Reshaping a helical minibinder against an AIG2-like protein

The starting design is a 66-residue minibinder whose two helices lie against a patch of strands and loops on a gamma-glutamylcyclotransferase AIG2-like domain-containing protein from Croceicoccus.

Target sequence: MRKKLFLYGTLMGHADTPMAHFVQERVVSSLEADAPGKLLAIPSARGWFPALVPGQGRVKGVLADLELTRADLMKLDRYEGREYRRIVLRVRTSEGMSSAQGWVWTVPPSEESVLIEGDDFMAWLKKTGLPILSQRNGT

Starting binder: DDDDEEEVAYLARRLRYWIANAKKFKESKKGGDDDDDDAVDFMASILAILLREFLNKLRRWRRRRR

Predicted complex (target, then binder):
């Protein structure tokens, strides 16, 4: 089935993990995009990962058009885990507005979570020098 | 059984959090900004999904107990 997803985190192609490769193999086309909300940076024992939450502002990412089976989509949902839910977002691209699904954070954030000042998780990591979670996502 | 009760409680906590957050978001909104409409839709989608899951799980849990 054809599916439009908004990707803003560890499933993007730069992550170089098995799940990022799994996603990239199924991408038919992609565009730079932004979606409504704010980013949290969430710490873990193996590094930091981003969480999209409601709020004023927009978050940079990619609008990906994918060819997926139901099993593929279930695998992605399991990868993201129970803290996330996949919802429809209105995303903005150079070609106009589009509807796409993205995984959003649905649990109350911990006190260790940091509200990212910008709209780009990778830029925040570079600025702070903190490690990304890509190693945990590679398991 | 125990899984259903735990899940109902878990969904209730998440739902309460987002209801409170929606109130704060509404109080901070002034004027009709287009980006604010997208943010409202985002919040509404989270609430709708969590509410649906909560009610479905609650119905199953109550049915088993009767």
């Amino acid at each position: 089935m054809r599916k439009k997803l908004f990707l803003y985190g560890t499933l993007m192609g730069h992550a170089d993990t098995p799940m990022a490769h799994f996603v990239q193999e199924r991408v038919v086309s992609s565009l730079e995009a932004d979606a409504p909300g704010k980013l949290l940076a969430i710490p873990s024992a193996r590094g930091w990962f981003p969480a999209l939450v409601p709020g004023q502002g927009r978050v940079k990412g990619v609008l990906a058009d994918l060819e997926l089976t139901r099993a593929d989509l279930m695998k992605l949902d399991r990868y993201e885990g129970r803290e996330y839910r996949r919802i429809v977002l209105r995303v903005r691209t150079s070609e106009g507005m589009s509807s796409a699904q993205g995984w959003v954070w649905t649990v109350p954030p911990s006190e260790e979570s940091v509200l990212i000042e910008g709209d780009d998780f990778m830029a925040w990591l570079k600025k702070t020098g903190l490690p990304i979670l890509s190693q945990r996502n590679g398991t | 059984d125990d899984d259903d009760e735990e899940e109902v409680a878990y969904l209730a906590r998440r739902l309460r959090y987002w209801i409170a957050n929606a109130k704060k978001f509404k109080e901070s909104k002034k004027g009709g900004d287009d980006d604010d409409d997208d943010a409202v839709d985002f919040m509404a989608s989270i609430l709708a999904i969590l509410l649906r899951e909560f009610l479905n799980k609650l119905r199953r849990w109550r049915r088993r107990r009767r």

Structures and outcomes alike come from a computer model and have no experimental confirmation.

On the binder's first helix, E7 pairs with target R82, while Y10, R14, Y17 and W18 line the target loop from T106 to P109. On the second, F42, M43, I46 and I49 cover a mostly nonpolar surface that includes target P54, I87, L89 and V104. Binder D38 and E53 form salt bridges with target R58 and R85, respectively.

Each candidate makes one or two substitutions in the parent sequence, the best binder so far, and is compared with it.

What does A to T at position 39 do to binding?

Prediction: Binding is essentially unchanged. On the second helix, alanine only grazes target P36 and G55. Threonine rests against G55 and hydrogen bonds to its backbone, but a new bond may merely replace one to water. The parent sequence keeps alanine.

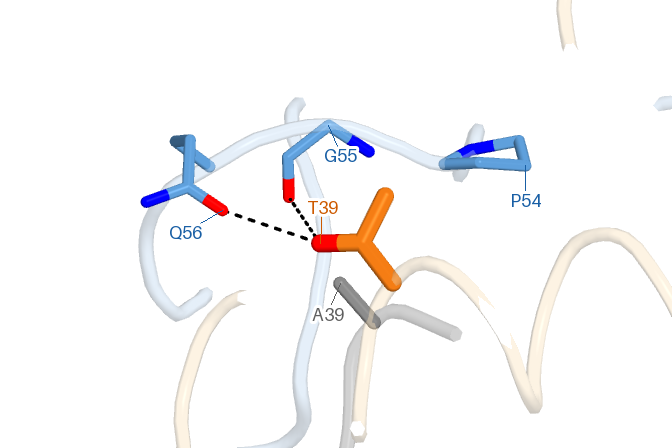
A to T at position 39 beside target P54, G55 and Q56, with the old side chain gray, the new one orange and target residues blue. Here and below, any dashes link polar atoms that lie close in one sampled model; the discussion ignores those that don't recur across predictions.

How does D to F at position 36 compare with the parent sequence?

Prediction: It probably matches it. The second-helix aspartate hydrogen bonds to target Q56, which phenylalanine only brushes, and binder D35 now touches target R58. The lost bond seems dispensable, or is offset. Aspartate stays.

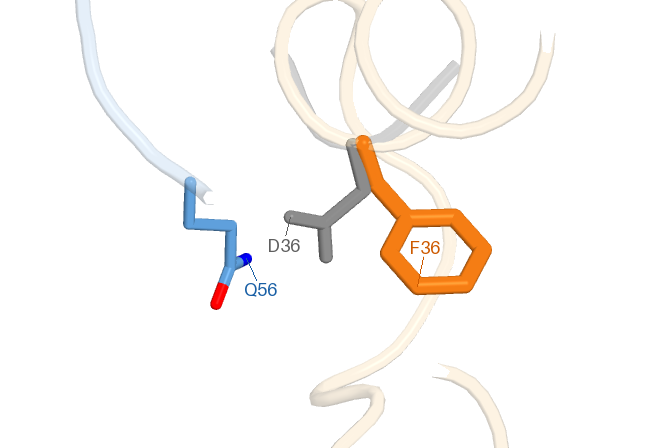
D to F at position 36 near target Q56.

Do S to T at position 45 and E to R at position 53 give tighter, looser or the same binding?

Prediction: Looser, and the model cannot place the binder reliably. Both positions are on the second helix, where S45 skims target I87 and V88 and E53 pairs with target R85. Putting one arginine opposite another is the likelier culprit, though the two substitutions are not separated here. Neither is kept.

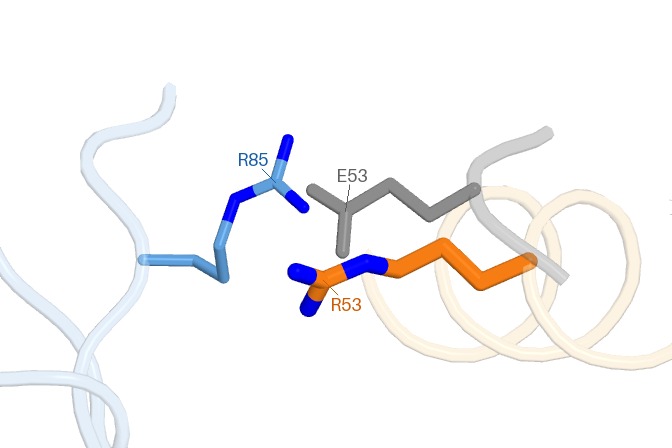
E to R at position 53 near target R85.

What would you anticipate from R to T at position 14 together with F to Y at position 42?

Prediction: A decline, with no dependable bound structure. Binder R14 hydrogen bonds to target T106 and the backbone of R82, a reach that threonine lacks. Binder F42 nestles among nonpolar target residues, including L52, P54, I87 and V104, where tyrosine's hydroxyl could be hard to accommodate. Either change might be responsible, and both are dropped.

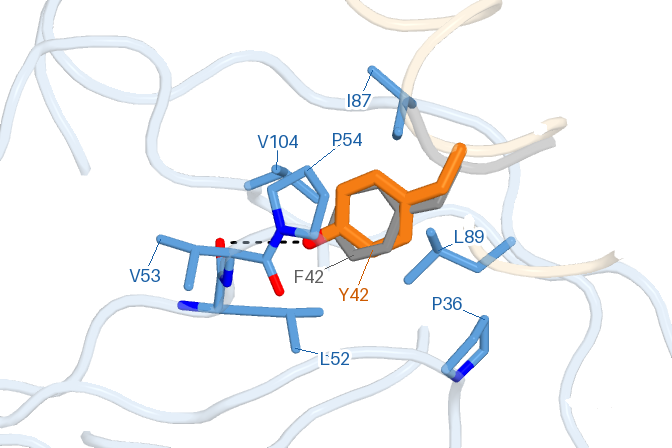
F to Y at position 42 among target P36, L52, V53, P54, I87, L89 and V104.

Suppose S to R at position 28 were present: would the binder be poorer?

Prediction: No, about as good as before. Late in the first helix, serine hardly reaches target Q56, and the longer arginine finds no lasting partner. The position appears peripheral, and serine remains.

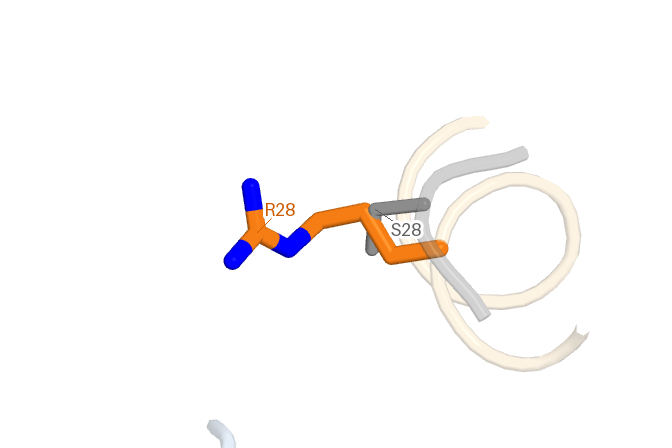
S to R at position 28, with no target residue close enough to draw.

What consequence do D to N at position 35 and E to R at position 53 have?

Prediction: Binding becomes weaker, and the binder's placement is uncertain. Binder D35, early in the second helix, has no regular contact to lose in this parent sequence, whereas E53 gives up its attraction to target R85. Two different pairs containing this arginine now fare badly, which points toward charge repulsion without isolating it. The pair is discarded.

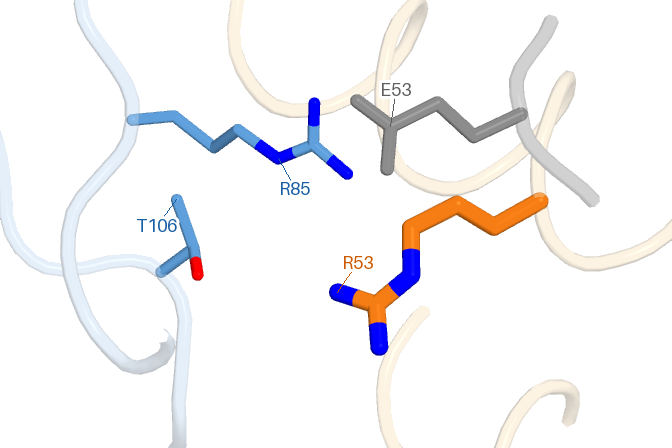
E to R at position 53 near target R85 and T106.

How does F to W at position 42 measure up against the parent sequence?

Prediction: It probably underperforms. Tryptophan keeps most of phenylalanine's neighbors and hydrogen bonds to the backbone of target P36, but loses G37 and L52. Further along the helix, binder I46 lets go of target P54, and binder I49 and E53 no longer lie against target R85. The larger ring may be nudging the helix out of position, a cost that new contacts from binder Y17 and D35 do not appear to repay. Phenylalanine stays.

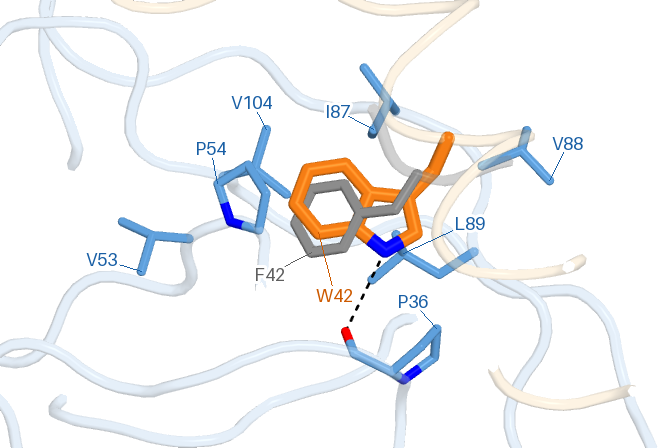
F to W at position 42 among target P36, V53, P54, I87, V88, L89 and V104.

What is the verdict on R to S at position 64: tighter, looser or the same?

Prediction: The same. Near the end of the second helix, neither side chain engages the target consistently, so removing this charge seems to matter little. The parent sequence is unchanged.

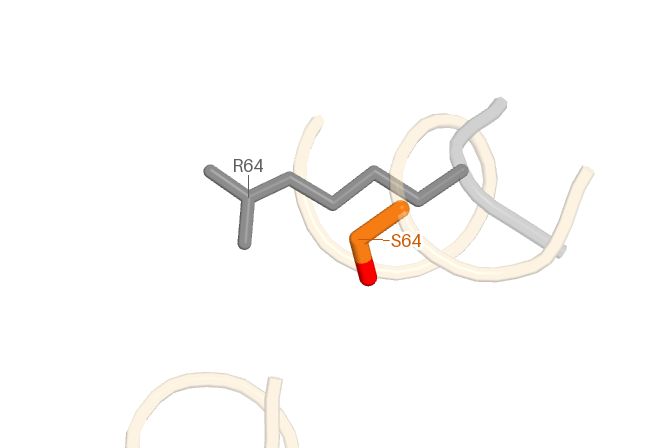
R to S at position 64, with no target residue close enough to draw.

If you tried Y to A at position 17, what would you expect?

Prediction: A decline, and the model no longer settles on a binding arrangement. This first-helix tyrosine lies against target P108 and P109. Aromatic faces suit proline rings well, and alanine's methyl group presumably cannot cover that surface. Tyrosine is retained.

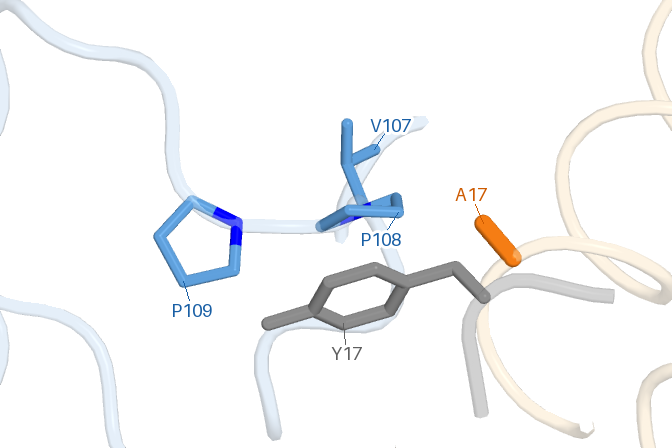
Y to A at position 17 beside target V107, P108 and P109.

Would Y to R at position 10 make this a poorer binder?

Prediction: No, a better one. Tyrosine, on the first helix, leans on target V107. Arginine gives up that contact and sits near target R82, a like charge. Both changes would ordinarily look unfavorable, so the contacts do not explain the gain. This candidate becomes the parent sequence.

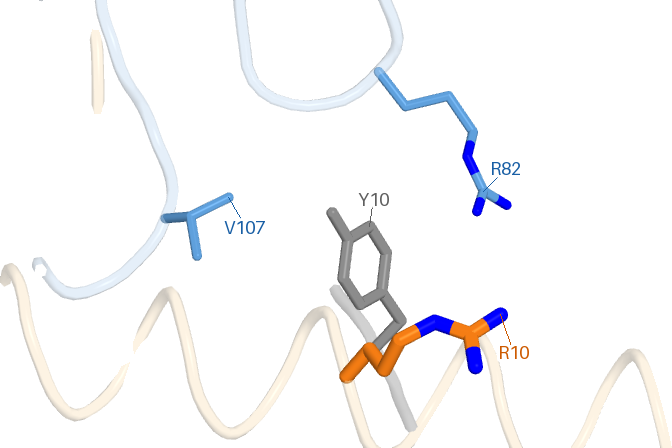
Y to R at position 10 near target R82 and V107.

What does Y to E at position 17 do to binding?

Prediction: Binding becomes weaker, with no trustworthy placement on the target. Glutamate is longer than alanine, but offers target P108 and P109 a charge in place of a flat ring. Together, the two replacements suggest that the prolines need a broad, largely nonpolar partner. Tyrosine stays.

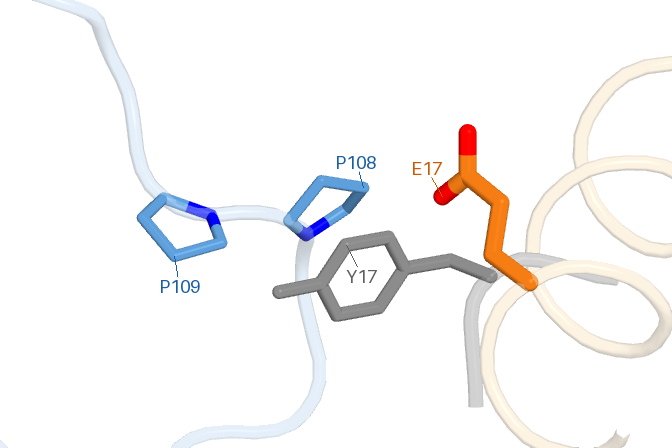
Y to E at position 17 beside target P108 and P109.

How does M to E at position 43 compare with the parent sequence?

Prediction: It probably falls short. Both side chains reach from the second helix to target P54, but with glutamate present, binder W18 loses touch with target V53. A carboxylate is likely a poor fit beside this nonpolar patch, where it would shed water without gaining a charged partner. The substitution is dropped.

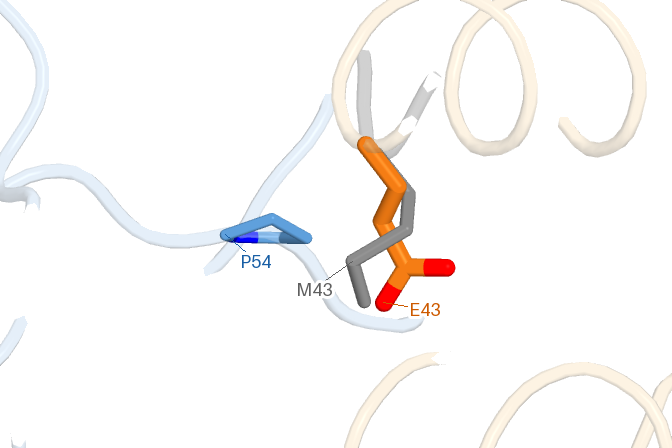
M to E at position 43 beside target P54.

Is binding tighter, looser or the same with E to Q at position 53?

Prediction: Looser. Glutamine has nearly glutamate's shape without its charge, and the salt bridge to target R85 dwindles to a glancing contact. Across on the first helix, binder R14 also loses its hydrogen bonds to target R82 and T106. This single substitution supports what the arginine pairs suggest: a negative charge here helps seat the binder. Glutamate is kept.

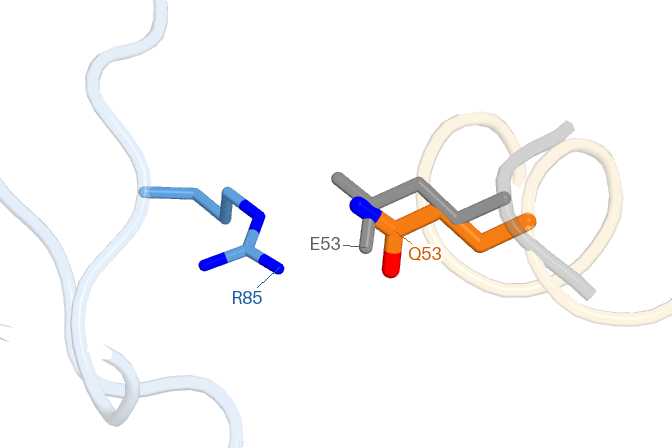
E to Q at position 53 near target R85.

What would you anticipate from F to M at position 25 with D to Q at position 38?

Prediction: Essentially no change. On the first helix, phenylalanine covers target G55 and Q56, while methionine only skims P54 and G55. On the second, glutamine keeps aspartate's contact with target P36 and trades the R58 salt bridge for a hydrogen bond. That may be an adequate stand-in, though opposing effects could cancel within the pair. Neither is carried forward.

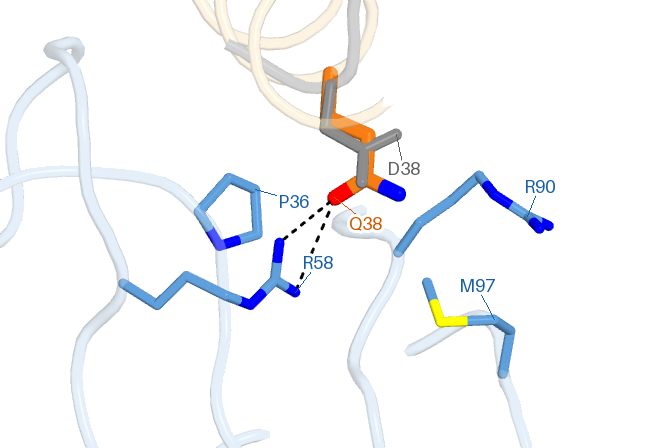
D to Q at position 38 near target P36, R58, R90 and M97.

Suppose the binder carried M to Y at position 43: would it be poorer?

Prediction: No, it would be better. Target P54 remains the partner, so the difference probably lies in the quality of the contact. A flat aromatic ring may cover proline better than flexible methionine does, without glutamate's charge. Y43 joins R10 in the parent sequence.

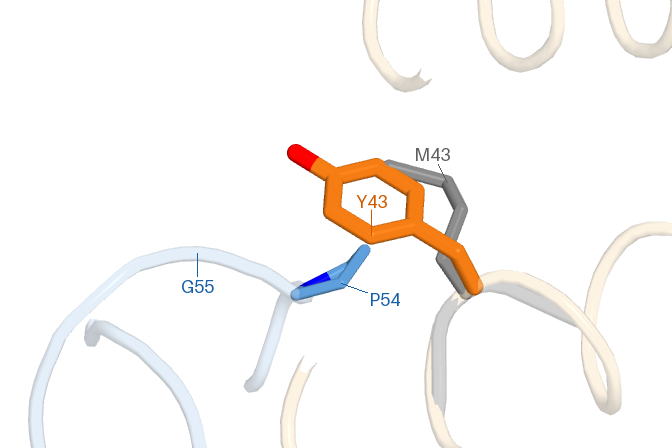
M to Y at position 43 beside target P54 and G55.

What consequence does F to W at position 42 have now that R10 and Y43 are present?

Prediction: Binding becomes much weaker. Tryptophan again bonds to the backbone of target P36, but this time loses G37 and P54. Binder Y17, N21 and A39 pick up contacts, while established ones disappear: binder R14's hydrogen bond to target T106, binder W18's contact with target V53 and binder D38's salt bridge to target R58. The extra bulk again seems to disturb the wider interface, and it is rejected.

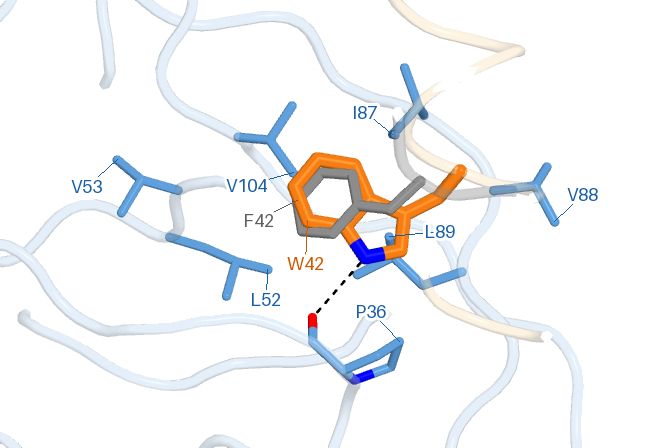
F to W at position 42 among target P36, L52, V53, I87, V88, L89 and V104.

How do F to L at position 42 and I to L at position 46 compare with the parent sequence?

Prediction: They probably outperform it. Binder L42 keeps only target P54 and L89 from phenylalanine's broad footprint. One turn along, L46 retains target P54 and exchanges V104 for I87 and T106. Binder D35 gains a salt bridge to target R92, and binder Y43 reaches target G55. The leucines may let the helix settle more comfortably, though neither can take the credit alone. Both enter the parent sequence.

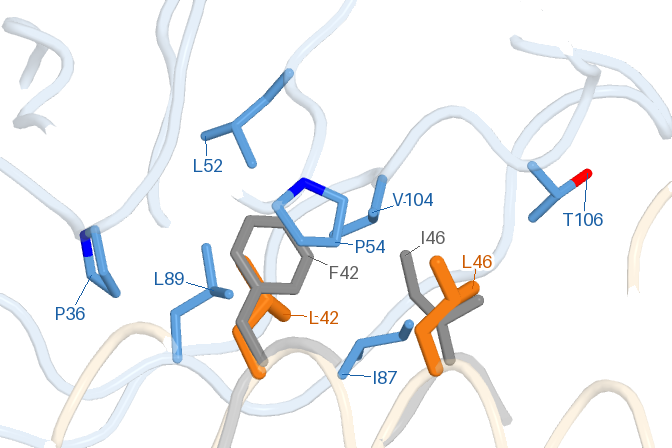
F to L at position 42 and I to L at position 46 among target P36, L52, P54, I87, L89, V104 and T106.

Do G to P at position 31 and L to V at position 42 give tighter, looser or the same binding?

Prediction: The same. Position 31, in the loop between the helices, has no persistent target contact with either residue. Valine at 42 holds target P54 and L89 and adds P36, while binder L46 loses target I87. A compact nonpolar side chain seems sufficient at 42 in this setting. The parent sequence stands.

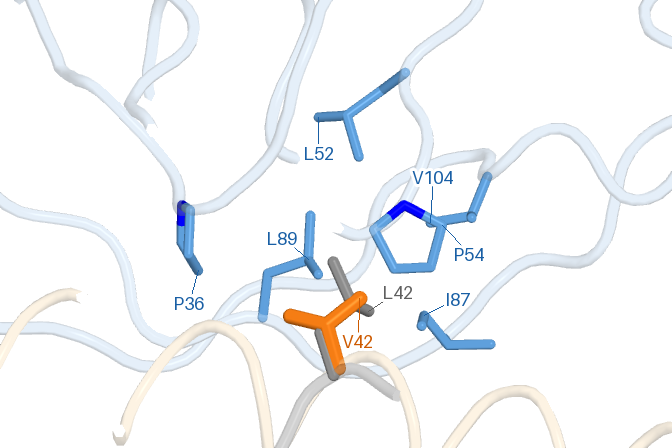
L to V at position 42 among target P36, L52, P54, I87, L89 and V104.

If you tried E to A at position 27 with D to S at position 35, what would you expect?

Prediction: Essentially no change. Position 27, on the first helix, stays clear of the target either way. Binder D35 now forms salt bridges with target R58 and R92, and serine loses both, only brushing Q56. Those bridges may be exposed enough to water to contribute little. Neither substitution is kept.

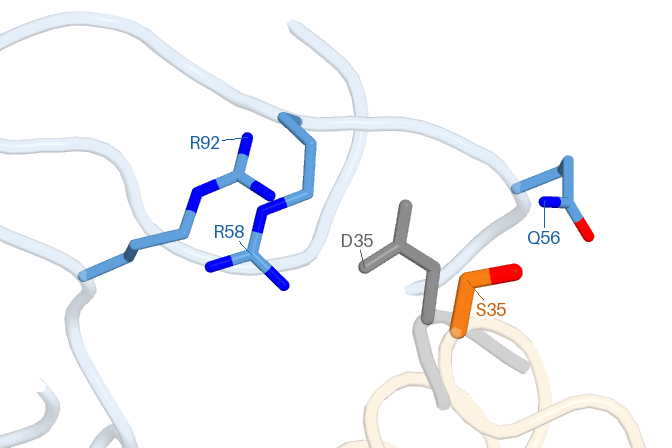
D to S at position 35 near target Q56, R58 and R92.

The best design overall carries Y to R at position 10, F to L at position 42, M to Y at position 43 and I to L at position 46. It is predicted to bind far better than the starting design, with a confidently modelled interface.

Final binder: DDDDEEEVARLARRLRYWIANAKKFKESKKGGDDDDDDAVDLYASLLAILLREFLNKLRRWRRRRR

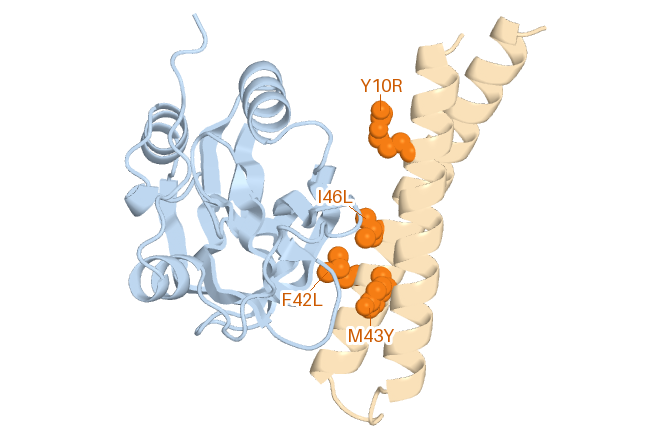
The final complex, with the target pale blue, the binder pale orange and side chains that differ from the start as orange spheres.

For this target, the predictions favor a well-fitted nonpolar center. Tyrosine at binder position 43 covers target P54, and leucines at 42 and 46, favored as a pair, lie across P54, I87, L89 and T106. On the first helix, aromatic Y17 is preferred against target P108 and P109. Binder W18, I49 and L50 complete the modelled packing, though none is varied here.

Among the charges, the predictions favor glutamate at binder position 53 opposite target R85. They also prefer arginine to tyrosine at 10, for reasons that remain unclear. Binder R14 hydrogen bonds to target T106 and is prudent to keep, although its only replacement comes in a pair. Positions 25, 27, 28, 31, 35, 36, 38, 39 and 64 appear tolerant of the substitutions tried.

The changes to avoid, by these predictions, are tryptophan at 42, a small or acidic residue at 17, an acidic residue at 43 and loss of the negative charge at 53.